The surface covered by this binder was a patch on a DUF4258 domain-containing protein, where a loop and the strand following it lay beside helices. It offered greasy side chains, exposed backbone and a few charges. In what follows, every structure and every effect on binding was computed, and none was observed in an experiment.

The target sequence: MNHTPIPPNLLNDAYNRIGGLPFKHRGIMINRELIKATMEILNAESNKSLPQNHRNVVWENTPDGLDKRIKESLNTDQRRANIISDVLEEAGIVEIIQVINPKTGRTVKGTKLLQEWTW

The starting design, a 69-residue minibinder: PPFDFLENFRQAVLKATPGIFSILVMSFIGNAKEEGKRREGIALLREILPKITDPARRAQLEAAIRKLQ

Co-folded model of the target and the binder:
């Protein structure tokens, strides 16, 4: 990977913007590990964004997306991409966008890390 | 160790940004119902309410109390 990792001080700023960590929301523990994994995954993309694909229906032939990468990073089967994206959007860290699946042409919900977090 | 949603809310709620405050309150209502701790939840909300000066946040806490009753 040829991207700059998120500096630890900016991760701490994200944790402080959210505040009250950890907490349970919609059955999902919102914690520092989930936030860090999500932000680093998005930061690694050239456009800082990924489709959420938390249902996996859109990606049966290319099963990639934010949800899959979070599961792989945190070694869990728990679906969290939509829930963590909503939390990060409320904290002003990400934007919920529409992205086009290049294999199907369909518009799906995605998550984009805001540019002010790239350093 | 089991997650203590009552203590988590007590520690977090006064520090929350506006968007996160709403999420914390929604989560609190859900946790209180799921764990059968409606009375304890109402008591904590009433303890916190006098510490909140923002009218929108006070309204959200009052609505949460009604939802737990």

The binder's first helix met the target's loop around G20 and P22, while its second helix lay across target I18, F23, H25, V87 and E90. Each mutant was made from the best design so far and compared with it. Mutations always refer to the binder.

## Mutant 1: I20V

We began in the second helix, where binder I20 rested against target I18. Shortening it to valine was predicted to be deleterious, and the mutant had no reliable binding pose. Valine is just as branched but one carbon smaller, so reach may have mattered.

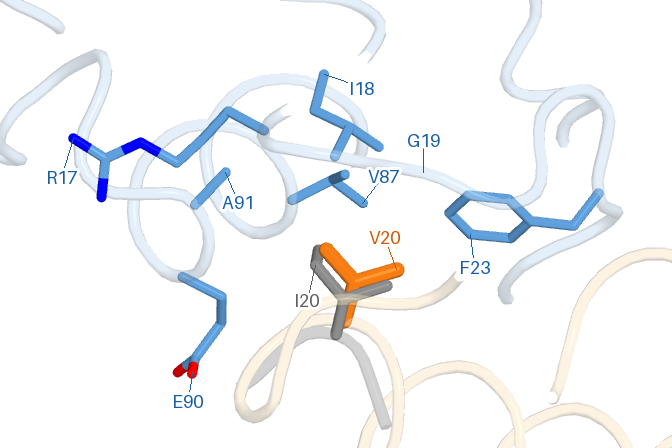
I20V near target I18, F23 and V87, with the old side chain gray, the new one orange and target residues blue. Dashes in these pictures mark polar contacts in a single prediction; only those that persist from model to model count as bonds in the text.

## Mutant 2: I23Q

Binder I23, a turn further along, nestled among target F23, H25, V87 and E90. Glutamine here was predicted to be deleterious. The placement became uncertain, perhaps because a polar amide made a poor partner for an aromatic ring and a valine.

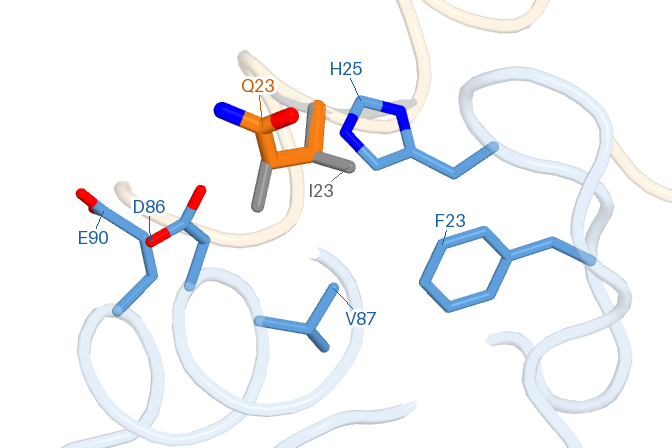
I23Q laid onto the earlier design's pose, with target F23, H25, V87 and E90.

## Mutant 3: A12D

In the first helix, A12D replaced an alanine that lay against target G20. The prediction was deleterious, with no convincing complex. Packing on a glycine means approaching the backbone, which probably left little room for a carboxylate and its water.

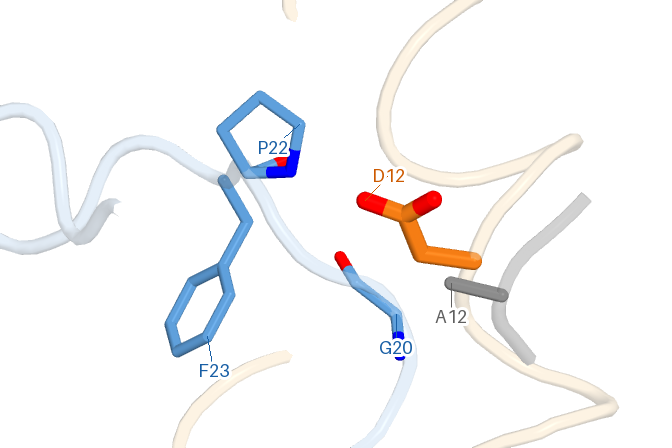
A12D beside target G20, P22 and F23.

## Mutant 4: L24S

Binder L24, in the second helix, leaned on target F23. The switch to serine was predicted to be deleterious and left the docking in doubt. A small hydroxyl side chain presumably could not cover the ring as leucine had.

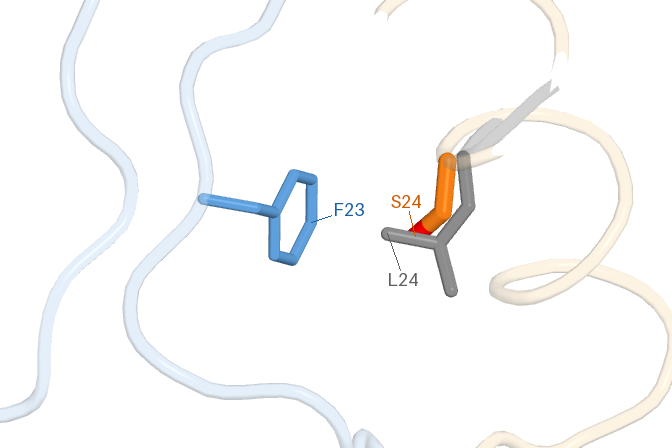
L24S next to target F23.

## Mutant 5: I23Y

Back at binder I23, tyrosine replaced the side chain touching target F23, H25, V87 and E90. This was predicted to be deleterious, and no trustworthy pose emerged. Alongside glutamine, it suggested that the site favored a compact, fully nonpolar shape.

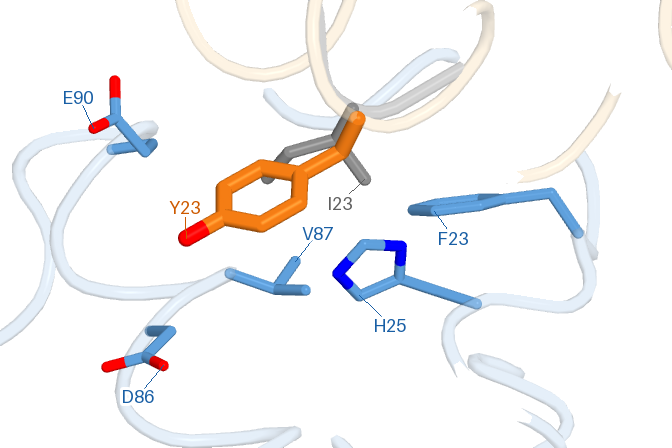
I23Y among target F23, H25, V87 and E90.

## Mutant 6: S27E

Binder S27, in the second helix, sat against target H25 and hydrogen-bonded to both it and the backbone of target K24. Glutamate was predicted to be deleterious. The binding mode was unresolved, plausibly because a long side chain could not reproduce serine's short-range bonding.

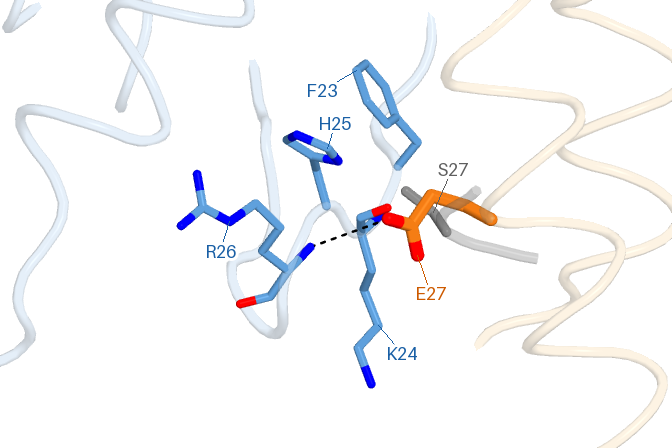
S27E beside target K24, H25 and R26.

## Mutant 7: G19D

Binder G19, also in the second helix, only grazed target E90. For aspartate, the predicted effect was deleterious, without a dependable pose. A side chain may simply not have fitted, and an acid facing E90 could have added repulsion.

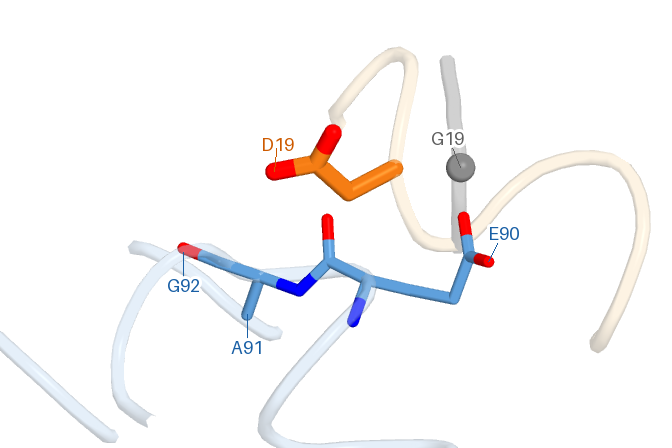
G19D laid onto the earlier design's pose, with target E90, A91 and G92.

## Mutant 8: G19Y

The same glycine, at the fringe of target E90, next became tyrosine. This mutation was predicted to be strongly deleterious, and the binder could not be placed with confidence. Since tyrosine is uncharged, crowding looked like the better shared explanation.

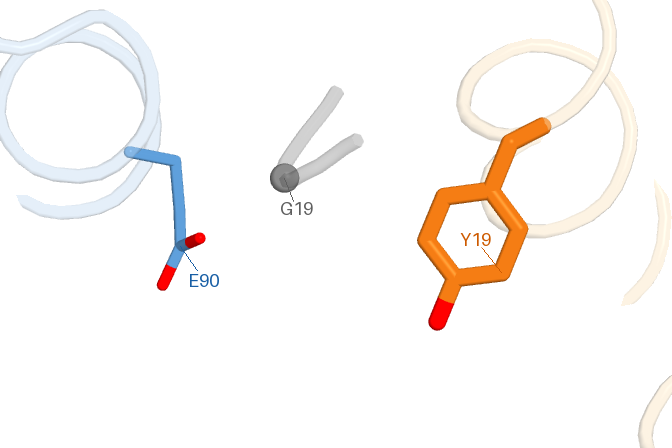
G19Y laid onto the earlier design's pose, near target E90.

## Mutant 9: I20R

I20R put a long, positive side chain where isoleucine had met target I18. It was predicted to be deleterious, yielding no credible arrangement. Arginine had the reach that valine lacked, so the position seemed to need nonpolar bulk as well as length.

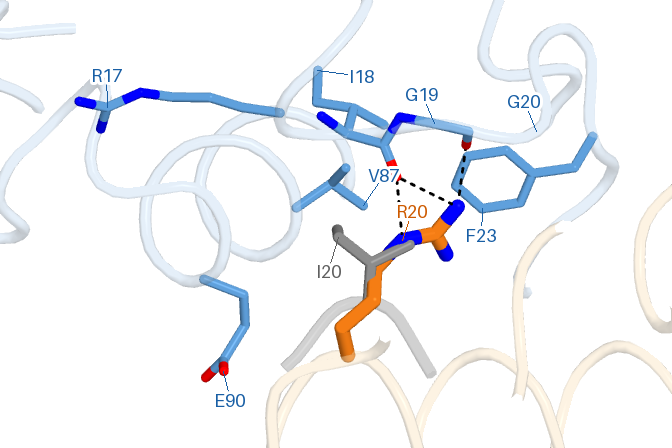
I20R near target R17, I18, V87 and E90.

## Mutant 10: I23K

Lysine then took the place of binder I23, amid target F23, H25, V87 and E90. The predicted effect was strongly deleterious, and the pose was unreliable. Any attraction to E90 apparently could not repay burying a charge and giving up isoleucine's fit.

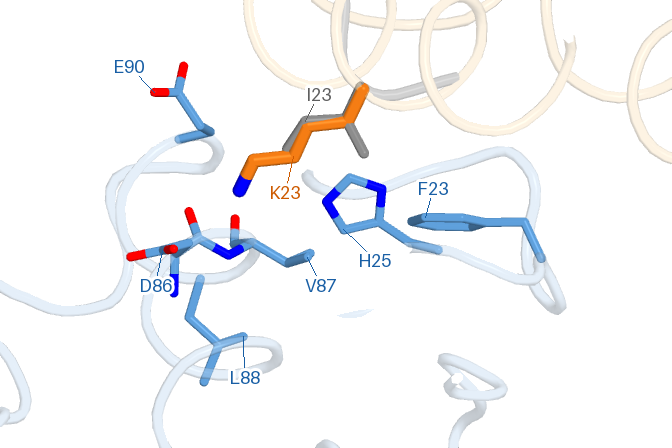
I23K laid onto the earlier design's pose, with target F23, H25, V87 and E90.

## Mutant 11: T53S

Binder T53 sat in a loop and made no lasting contact with the target. T53S was predicted to be beneficial and was carried forward. Serine stayed clear of the target too. Elsewhere, binder M26 came to rest on target H25, while binder I23 lost touch with target V87. These shifts did not clearly explain the gain.

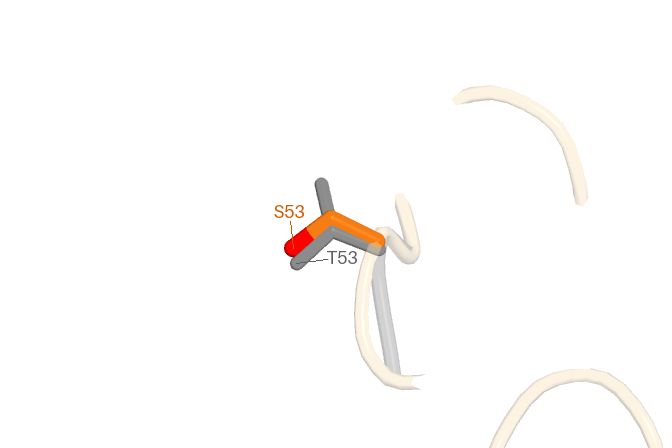
T53S, with no target residue close enough to be drawn.

## Mutant 12: F3Y

In the binder's N-terminal loop, F3 lay against target F23, K24 and M29. Adding a hydroxyl with F3Y was predicted to be strongly beneficial, and it joined T53S in the best design so far. Tyrosine kept that packing and added a hydrogen bond to the backbone of target K24, although binder N8 slipped off target F23. Backbone at a strand's edge often has unsatisfied polar groups, so the new bond probably helped anchor the ring.

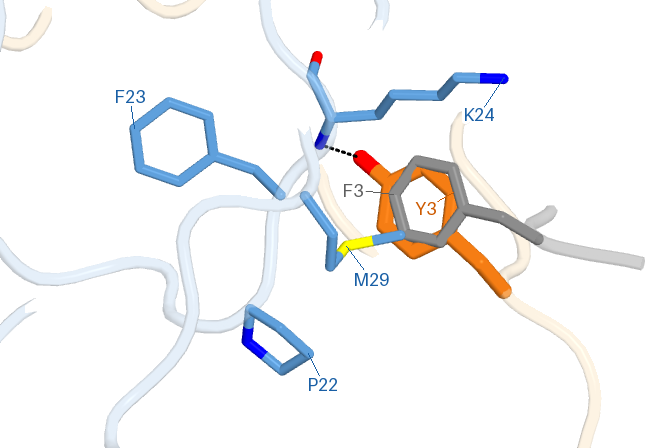
F3Y with target P22, F23, K24 and M29.

## Mutant 13: Y3M

Methionine next replaced that tyrosine, which packed on target F23, K24 and M29 and bonded to the K24 backbone. Y3M was predicted to be strongly deleterious, so tyrosine stayed.

Methionine touched only target P22. Binder S27 stopped packing on target H25, and binder N31 lost a hydrogen bond to the target's K24 backbone. Binder N8, A12 and I20 picked up target G20, G19 and E90, respectively, evidently without making up the loss. A flexible chain seemed unable to hold the strand as a ring did.

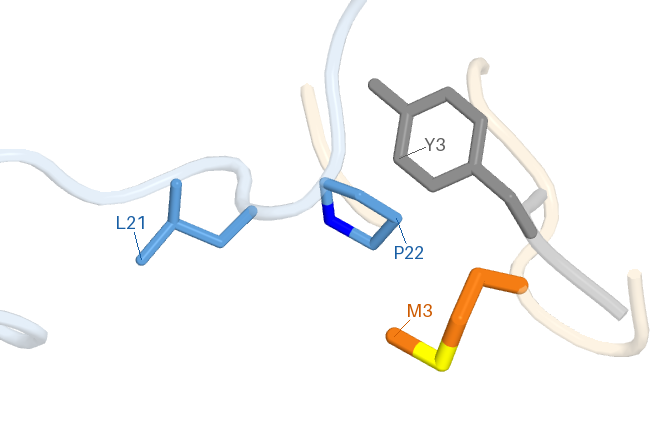
Y3M near target L21 and P22, with the old binder laid onto the new pose.

## Mutant 14: G19L

We returned to binder G19 and its glancing contact with target E90, this time with leucine. The mutation was predicted to be strongly deleterious, and no well-defined complex resulted. Acidic, aromatic and aliphatic replacements had now all scored against the design, pointing to a lack of space.

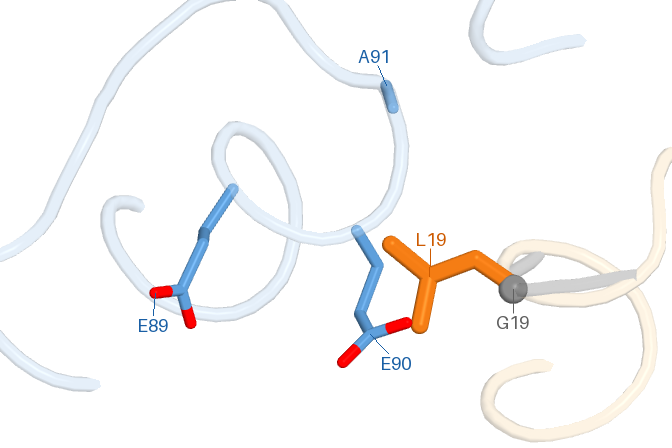
G19L laid onto the earlier design's pose, with target E89, E90 and A91.

## Mutant 15: G30D

Binder G30, further along the second helix, had no persistent partner on the target. Aspartate there was predicted to be beneficial, and the best design so far now included it. D30 found no steady partner either, but binder N8 and Q11 settled onto target L21, and binder A12 onto target G19. Replacing a flexible glycine may have steadied the helix, though the link to those distant contacts was unclear.

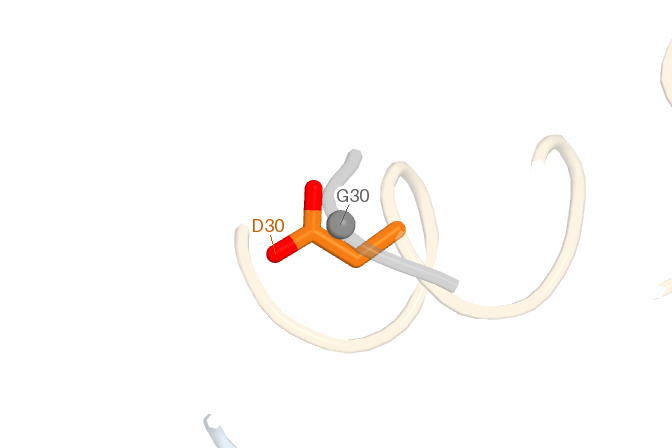
G30D, with no target residue near enough to be shown.

## Mutant 16: S27R

In this background, binder S27 still lay against target H25 and hydrogen-bonded to it. Arginine was predicted to be strongly deleterious, leaving the binder's position uncertain. Since glutamate had also been unfavorable, size was a likelier cause than the sign of the charge.

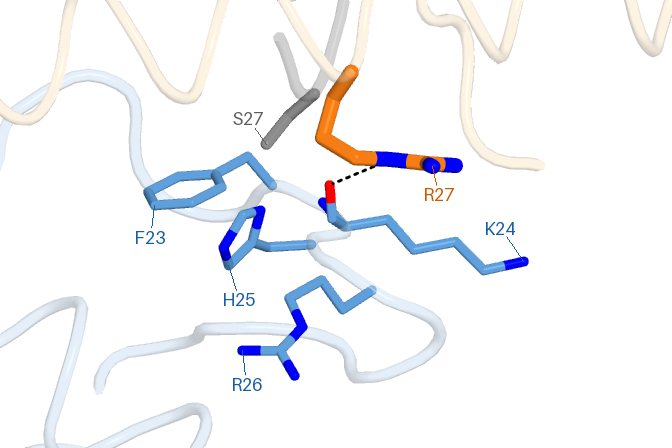
S27R beside target K24, H25 and R26.

## What the target wanted

The best design overall carried F3Y, G30D and T53S. It was predicted to bind far better than the start, with a confidently modelled interface.

Its sequence: PPYDFLENFRQAVLKATPGIFSILVMSFIDNAKEEGKRREGIALLREILPKISDPARRAQLEAAIRKLQ

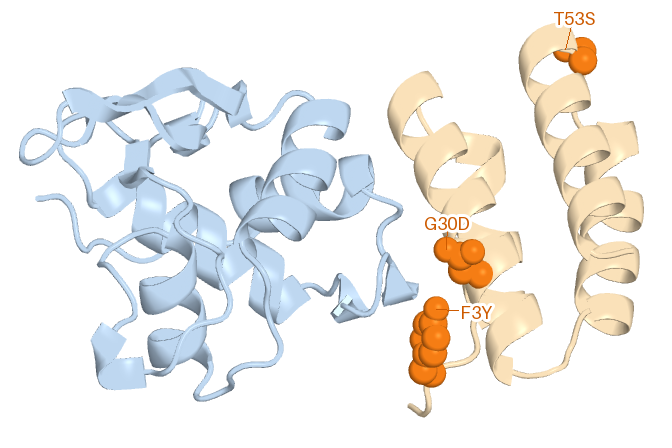
The whole final complex, with the target pale blue, the binder pale orange and side chains that differ from the start as orange spheres.

The predictions favored a snug nonpolar center on the second helix. Binder I20 covered target I18, E90 and A91, binder I23 fitted among target F23, H25, V87 and E90, and binder L24 backed onto target F23. The smaller, polar, charged or aromatic replacements tried in this center were all disfavored.

Around it, the predictions preferred small binder residues: alanine at 12 against the target's loop, glycine at 19 near target E90, and serine at 27 bonding to target H25. Added bulk or charge at these positions was best avoided.

Along the target's strand, they favored a ring with a hydrogen-bonding tip at binder position 3, where tyrosine packed on F23, K24 and M29 and bonded to the K24 backbone. Binder N31 also bonded to that backbone, binder E34 formed a salt bridge with target K24, and binder N8 bonded to the backbone of target P22, though none of these was tested by mutation. Away from direct contact, the predictions favored D30 and S53, for reasons the interface alone did not reveal.